# Editing a minibinder against an SCP2 domain-containing protein

The target was an SCP2 domain-containing protein.

Target sequence: MATIEEIKNALNNWAKMLENPEIAEEFEGYNKTMQFIFPDINLNLQLVFKDKTAKVVDGFNDKAEMSLKVNSDLFMGISTGDIDPMEAFMNGELKPKGDLADLEKLEIFMDID

Starting minibinder: LLSEEVVRRIKEKGVGLMGFMEVVRRMKRRYGFSDEELERFARDFLEEVDRLGKEYPPDEDPNDYDMPPEVRRILLELYRRYLRRKQ

Predicted structure:
């Protein structure tokens, strides 16, 4: 299991990727919430997008447009590039839910490594 | 990307078309598979699903990408096979 601090650091690194103008441009006009549900450690976090920036927020949001359900160590393996997210998805270990357009935004963070 | 016929057949099987399409889109975007290769991949998938002989309820939520476990195993096996061929 990964720690809460490790997961928050990974999400903050994703938020910092928006400091690259090429990545930030993909989020033009994107003012939505992605939430991350980690059942193994009973943790809910959000990545809240506004005006080409994002911040990590604690807790559950029932209005989040995109959600991802995944165990903590698997999320860390995806974030470090050690785990192919498509294999995790097909193994039933990675459970996205949301509109295709929002899923495509989530995939930007997973495809960079 | 895929023919309308193949997409319709996968949808009719109730096996999770949106999840299947995410795999196909990634194969094209990340690994450079051609539309012809992806069409063959999809037809191979349909053949394996047909061999299961199971009936699935209609796929009603376009925002839910879940697929039945045995279908996911088929898809993973085919995905790995096709990736190895690309090397």
């Amino acid at each position: 299991m990964a720690t809460i601090e490790e997961i928050k650091n990974a999400l903050n690194n994703w938020a910092k990727m928006l400091e690259n103008p090429e990545i930030a441009e993909e989020f033009e006009g994107y003012n939505k919430t992605m939430q991350f549900i980690f059942p193994d450690i009973n943790l809910n976090l959000q990545l809240v997008f506004k005006d080409k920036t994002a911040k990590v927020v604690d807790g559950f949001n029932d209005k989040a447009e995109m959600s991802l359900k995944v165990n903590s160590d698997l999320f860390m393996g995806i974030s470090t590039g050690d785990i192919d997210p498509m294999e995790a998805f097909m193994n039933g270990e990675l459970k996205p839910k949301g509109d295709l357009a929002d899923l495509e935004k989530l995939e930007i963070f997973m495809d960079i490594d | 990307l895929l023919s309308e016929e193949v997409v319709r057949r996968i949808k009719e099987k109730g096996v999770g078309l949106m999840g299947f399409m995410e795999v196909v889109r990634r194969m094209k975007r990340r690994y450079g598979f051609s539309d012809e290769e992806l069409e063959r991949f999809a037809r191979d998938f349909l053949e394996e699903v047909d061999r299961l002989g199971k009936e699935y309820p209609p796929d009603e939520d376009p925002n839910d990408y879940d697929m039945p476990p045995e279908v996911r195993r088929i898809l993973l096996e085919l995905y790995r096979r096709y990736l190895r061929r690309k090397q």

All structures and binding effects described here were computed, and none was measured.

## Step 1: R30H

Arg30, on the binder's second helix, only grazed the target's Asp111, Ile112 and Asp113. The R30H variant was compared with the starting design, and its predicted binding was judged about equal. Histidine rested against Asp113 and hydrogen-bonded to it, apparently adding little. The starting design remained the current lead.

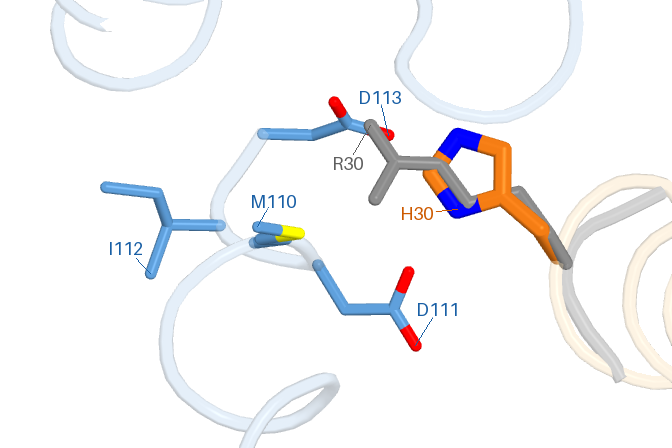
R30H beside target Met110 through Asp113, with the old side chain in gray, the new one in orange and target residues in blue. These views use one predicted model apiece and draw its polar contacts as dashes; some don't hold up in repeat predictions, and the text doesn't count them.

## Step 2: N63L

The binder's loop residue Asn63 lay against target Gly98, their backbones joined by a hydrogen bond. With N63L in place, expected binding was much the same. Leucine added contact with target Asp99 and kept the bond, which does not involve the side chain. The edit was not kept.

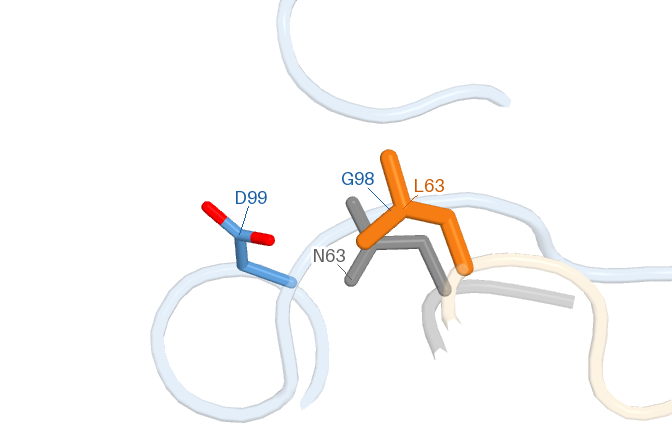
N63L next to target Gly98 and Asp99.

## Step 3: V23W

Val23, on the binder's second helix, nestled against the target's hydrophobic Met86, Phe89 and Met90. When V23W was tried, modelled binding dropped sharply. No reliable placement of the binder emerged, though a likely explanation is that tryptophan was too bulky for the space. Valine stayed.

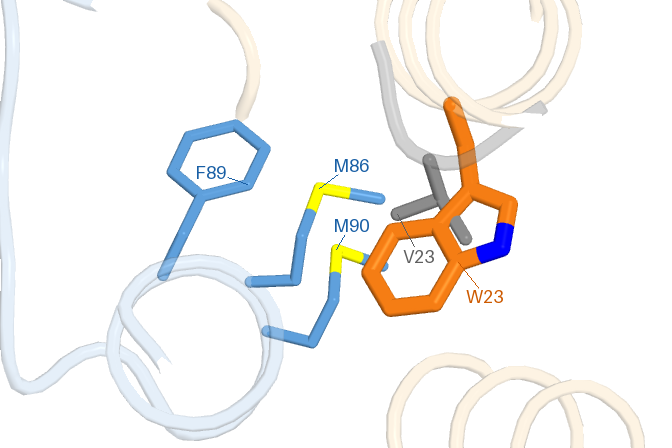
V23W with target Met86, Phe89 and Met90.

## Step 4: D64E, L75Y and R80L

In the binder's loop, Asp64 formed a salt bridge with target Lys97. On its fourth helix, Leu75 touched target Met90 and Arg80 paired with target Glu87. In simulations of the complex, the variant with D64E, L75Y and R80L was predicted to bind far less favorably than the current lead and was dropped.

Its position on the target was uncertain. Crowding at Met90 or losing the charge pair with Glu87 could have contributed, but no edit was isolated.

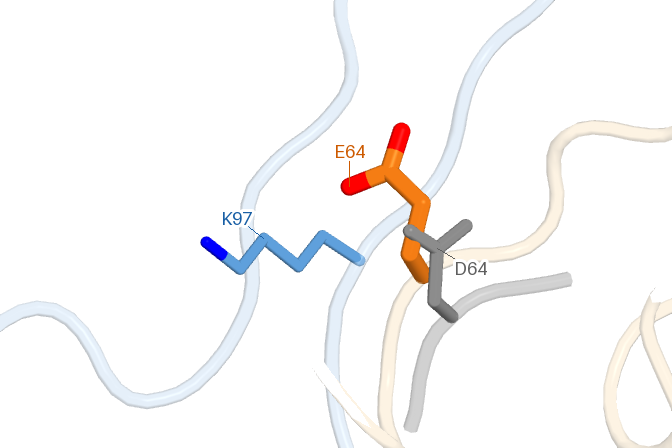
D64E beside target Lys97.

## Step 5: N63S, Y65V and Y79I

Binder Asn63 met target Gly98, while binder Tyr65 lay on target Phe89, Pro96 and Leu103 and hydrogen-bonded to the backbone of Gly98 and Leu100. On the binder's fourth helix, Tyr79 bonded to target Asp84 and touched Met86, Glu87 and Met90. Set against the current lead, the N63S, Y65V and Y79I variant was predicted to bind far worse.

It could not be placed reliably and was discarded. Shrinking both tyrosines at once may have removed too much contact surface, although the individual effects are unknown.

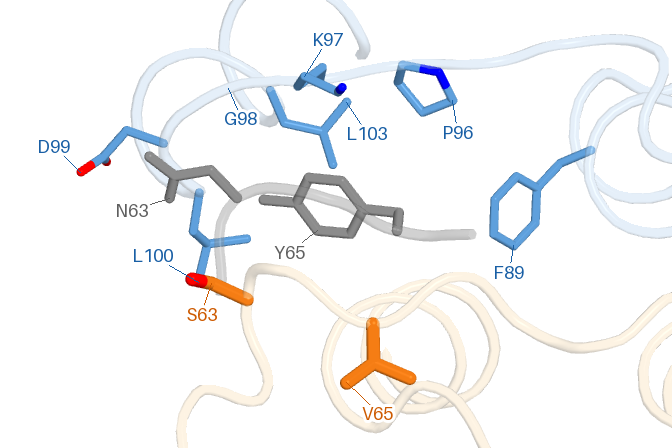
Y65V and N63S, laid onto the earlier design's pose, near target Phe89, Pro96, Gly98, Leu100 and Leu103.

## Step 6: D64W

Binder Asp64 leaned on target Lys97 and balanced its positive charge. With D64W in place, the binder was expected to bind worse. Tryptophan touched target Pro96 and Lys97, but that packing probably did not repay the lost salt bridge. Aspartate stayed.

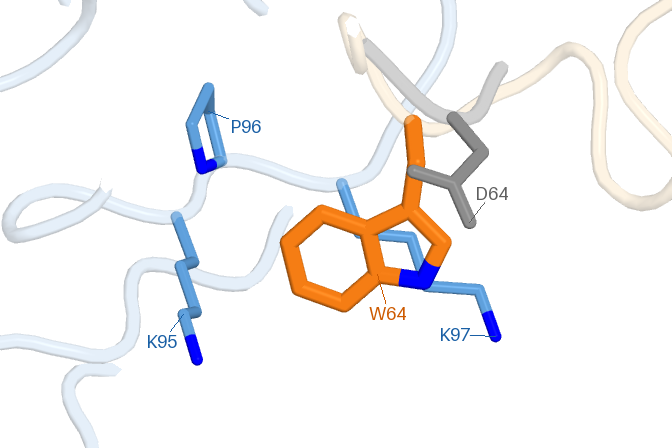
D64W with target Lys95, Pro96 and Lys97.

## Step 7: G19S, Y31K and N63Y

On the binder's second helix, Gly19 and Tyr31 just brushed target Phe89 and Asp84, respectively, while loop residue Asn63 held target Gly98. G19S, Y31K and N63Y were tried together, and predicted binding fell.

Ser19 now pressed on Phe89, Lys31 still hardly reached Asp84, and Tyr63 kept the backbone bond while adding target Asp99. Elsewhere, binder Arg26 switched its salt bridge from target Asp84 to Glu107, and binder Tyr65 and Arg72 lost hydrogen bonds to target Leu100 and Met90. This suggests a shifted fit, though no single edit can be blamed. None was kept.

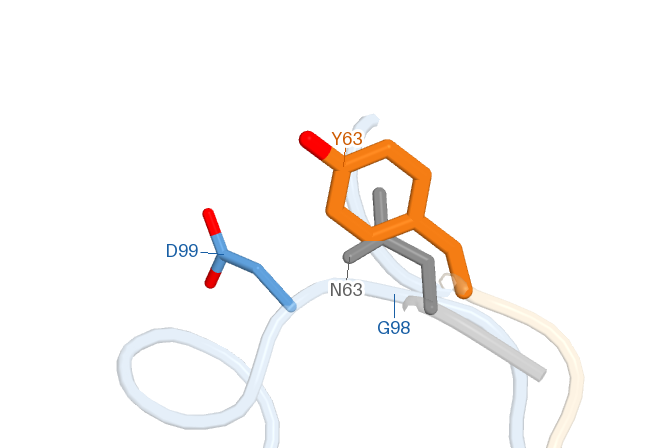
N63Y next to target Gly98 and Asp99.

## Step 8: D64E, L76V and R80L

Binder Leu76, on the fourth helix, rested on target Glu87 and Met90, while binder Asp64 and Arg80 paired with target Lys97 and Glu87. In simulations, the variant with D64E, L76V and R80L showed far less favorable computed binding than the current lead.

It gave no trustworthy complex and was set aside. D64E and R80L were also present in step 4, which casts suspicion on them, but both variants altered a leucine facing Met90 as well.

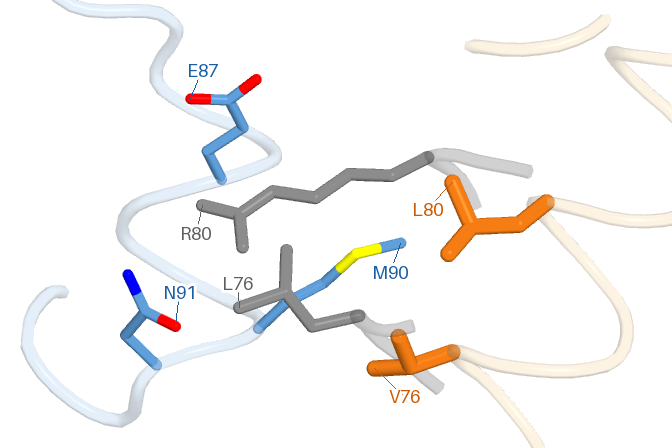
L76V and R80L with target Glu87, Met90 and Asn91.

## Step 9: R26A

Arg26, on the binder's second helix, formed salt bridges with target Asp84 and Asp111 and lay across Pro85 and Met86. The R26A variant was weighed against the current lead, and its predicted binding was judged far better. It became the current lead.

Alanine touched only Met86, while binder Arg30 took up the salt bridge with Asp84 and settled against Asp111. Perhaps arginine's charge had been costly to bury in this partly hydrophobic spot, and a neighbor could supply it more comfortably.

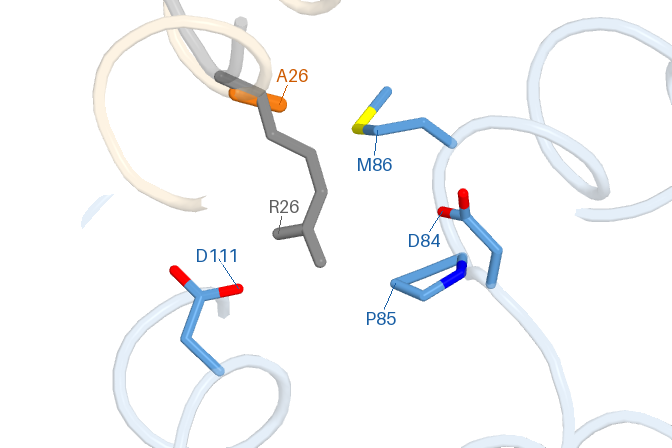
R26A among target Asp84, Pro85, Met86 and Asp111.

## Step 10: E22W, N63G and Y65P

Glu22, on the binder's second helix, touched target Leu103 and sat near the similarly charged Glu107. In the binder's loop, Asn63 now bonded to target Gly98 and Asp99, and Tyr65 still covered target Phe89, Pro96 and Leu103. With E22W, N63G and Y65P in place, the binder was expected to bind better, and all were carried forward.

Trp22 spread across target Met86, Phe89, Pro96, Leu100 and Leu103, and hydrogen-bonded to the Leu103 backbone. Gly63 kept the backbone bond to Gly98, and Pro65 retained tyrosine's packing partners without its hydrogen bonds. Replacing a repelled charge with a broad hydrophobic ring plausibly helped, but the gain belongs to the combination.

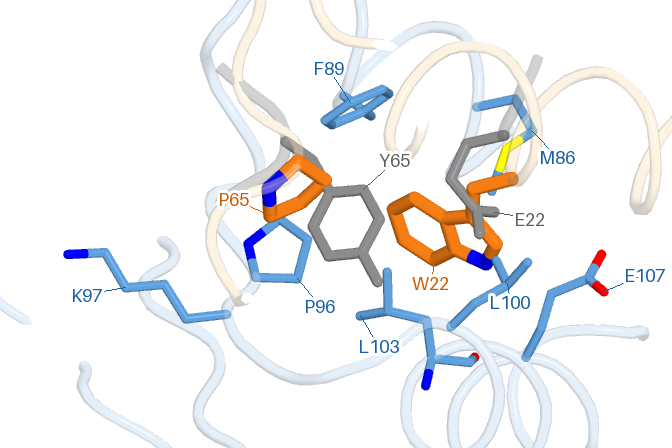
E22W and Y65P with target Met86, Phe89, Pro96, Leu100, Leu103 and Glu107.

## Step 11: V23M

Binder Val23 still sat against target Met86, Phe89 and Met90. V23M was tried, and modelled binding dropped. Methionine kept both target methionines as partners but lost Phe89. Together with step 3, this suggests that the site suits a compact side chain. Valine was retained.

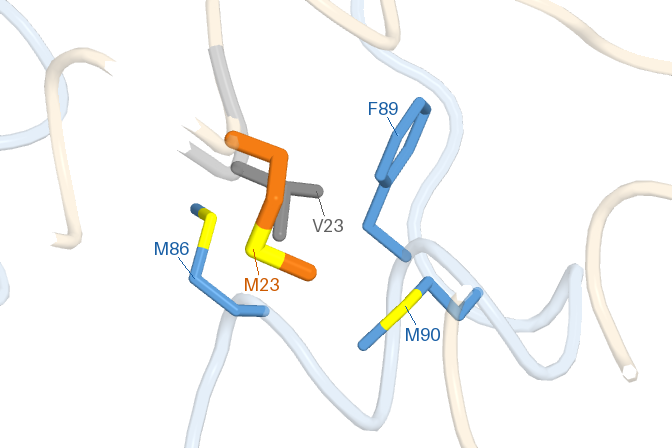
V23M beside target Met86, Phe89 and Met90.

## Step 12: W22L

Binder Trp22 covered the hydrophobic patch around target Phe89 and Leu103. In simulations, the W22L variant was predicted to bind about as favorably as the current lead. Leucine held on to target Met86, Phe89 and Leu100 but gave up Pro96 and Leu103, including the hydrogen bond. Covering part of the patch with a nonpolar group seemed sufficient. The current lead kept tryptophan.

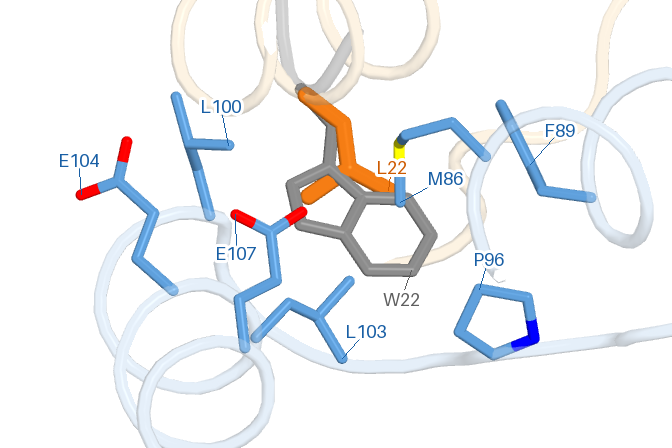
W22L among target Met86, Phe89, Pro96, Leu100 and Leu103.

## Step 13: M67E

The binder's loop residue Met67 had no consistent contact with the target. Compared with the current lead, the M67E variant was predicted to bind worse and was dropped.

Glutamate found no lasting partner either, so direct contacts do not explain the result. Binder Pro65 lost touch with target Leu103, and binder Arg72 lost its bond to target Met90, hinting that the new charge disturbed the surrounding structure.

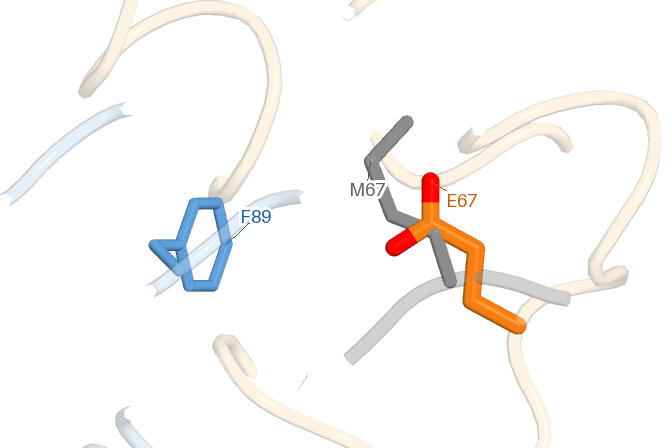
M67E near target Phe89.

## Step 14: W22H

Binder Trp22 lay on target Met86, Phe89, Pro96, Leu100 and Leu103. With W22H in place, expected binding was far worse. Histidine hydrogen-bonded to target Glu107 but lost Phe89, Pro96 and Leu100. Since leucine had been tolerated, the likely problem was lost hydrophobic coverage more than smaller size. The edit was discarded.

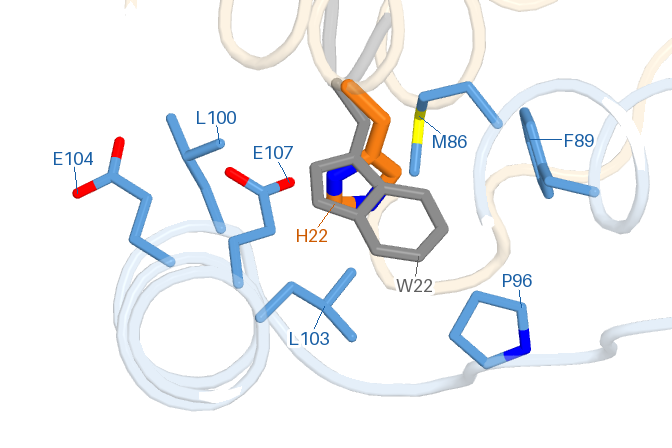
W22H with target Met86, Phe89, Pro96, Leu100, Leu103 and Glu107.

## Step 15: G19M

Binder Gly19 only skimmed target Phe89. When G19M was tried, computed binding fell steeply. Methionine pressed on Phe89, but binder Pro65 lost target Leu103, and binder Arg72 lost both its packing and its hydrogen bond with target Met90. The added side chain may have wedged the surfaces apart where glycine had left room. Glycine stayed.

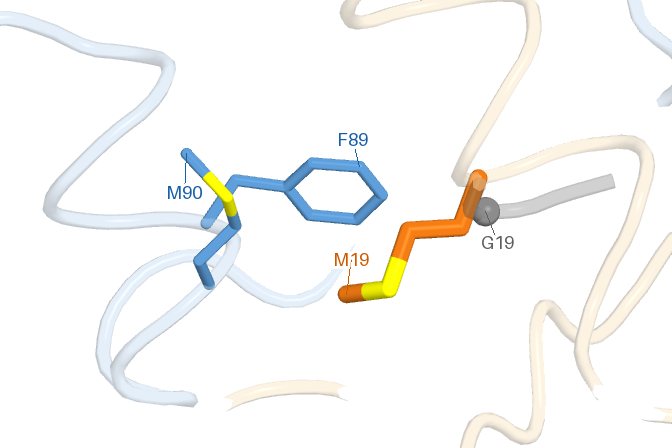
G19M beside target Phe89 and Met90.

## Step 16: L76E

Binder Leu76 rested against target Glu87 and Met90. In simulations, the L76E variant was predicted to bind less favorably than the current lead. Glutamate still touched Met90 but brought a negative charge close to Glu87, making repulsion a likely cause. Leucine was retained.

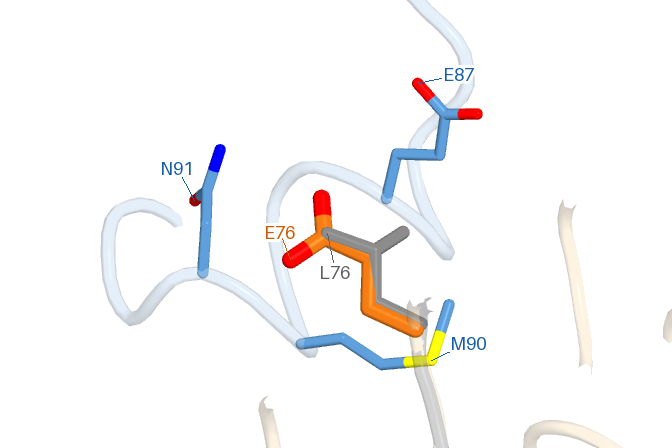
L76E with target Glu87, Met90 and Asn91.

## Step 17: A26W

Binder Ala26 touched only target Met86. The A26W variant was assessed against the current lead, and its predicted binding was judged better, so the edit was carried forward.

Tryptophan reached target Pro85, Met86, Glu107, Met110 and Asp111. Binder Trp22 and Arg29 also gained contact with Glu107, although binder Arg30 lost its salt bridge to target Asp84. There was evidently room for a large uncharged group, suggesting that arginine's earlier drawback lay in its charge or flexibility more than its bulk.

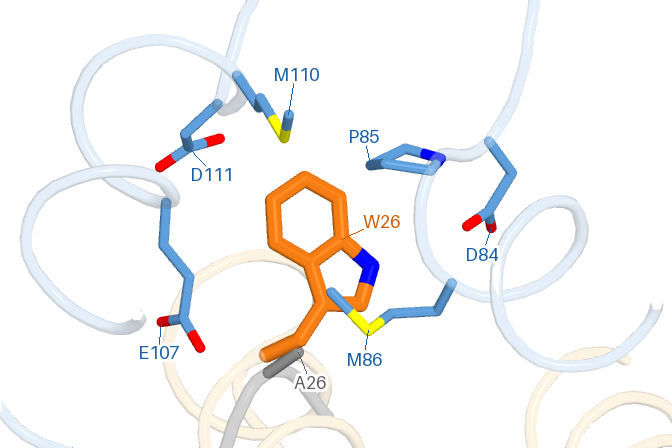
A26W among target Asp84, Pro85, Met86, Glu107, Met110 and Asp111.

## Step 18: L75F

Binder Leu75 lay against target Met90. With L75F in place, the binder was expected to bind worse. Phenylalanine still touched Met90, but binder Val23 no longer did, so the larger ring may have disrupted their shared packing. The edit was not kept.

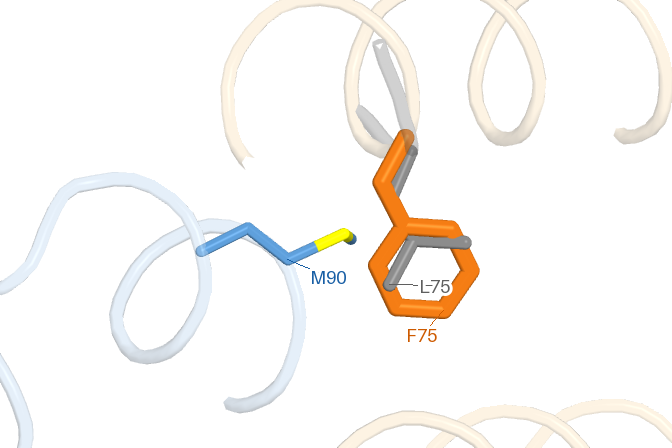
L75F next to target Met90.

## Step 19: R29M, D64E and L76M

Arg29, on the binder's second helix, formed a salt bridge with target Glu107 and touched Asp111. Binder Asp64 by now scarcely reached target Lys97, and binder Leu76 sat on target Glu87 and Met90. R29M, D64E and L76M were tried together, and modelled binding held roughly steady.

Met29 kept arginine's neighbors without the salt bridge, Glu64 leaned on Lys97, and Met76 added target Asn91. Binder Gly63 lost its backbone bond to target Gly98. Gains and losses may have cancelled, and the current lead stood.

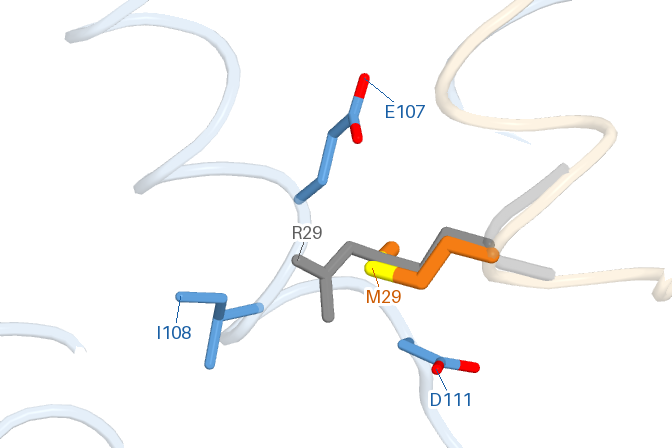
R29M beside target Glu107, Ile108 and Asp111.

## What the predictions favor

The best design came from step 17. It differed from the start by E22W, R26W, N63G and Y65P, and was predicted to bind far better, with a confidently modelled interface.

Final sequence: LLSEEVVRRIKEKGVGLMGFMWVVRWMKRRYGFSDEELERFARDFLEEVDRLGKEYPPDEDPGDPDMPPEVRRILLELYRRYLRRKQ

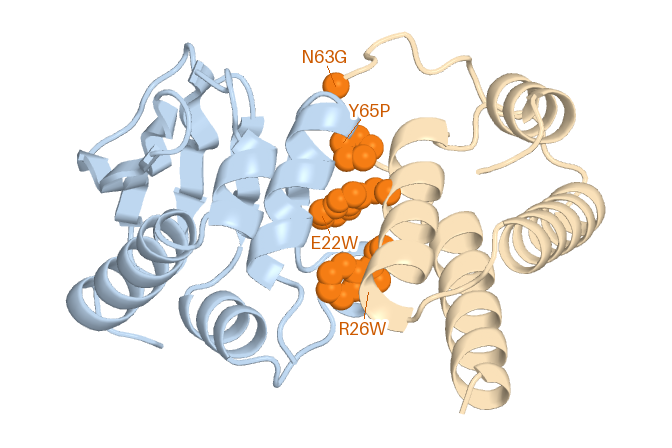
The whole final complex, with the target in pale blue, the binder in pale orange and side chains that differ from the start as orange spheres.

The predictions favor a close-fitting hydrophobic cover over the target's Met86, Phe89, Met90, Leu100 and Leu103. On the binder's second helix, that means tryptophan or leucine at position 22, compact valine at 23 and glycine at 19. Position 26 favors an uncharged residue, with tryptophan the best of those tried. On the binder's fourth helix, Leu75 and Leu76 suit target Met90, while proline at loop position 65 can cover target Phe89, Pro96 and Leu103.

Around this center, the final model paired binder Arg25, Arg29, Arg30 and Arg80 with acidic target residues, and binder Gly63, Arg72 and Tyr79 hydrogen-bonded to target Gly98, Met90 and Asp84, respectively. The individual worth of these polar contacts was not established.

The predictions disfavor extra bulk at binder positions 19, 23 and 75, histidine at 22, arginine at 26, tryptophan at 64, and negative charge at 67 or 76.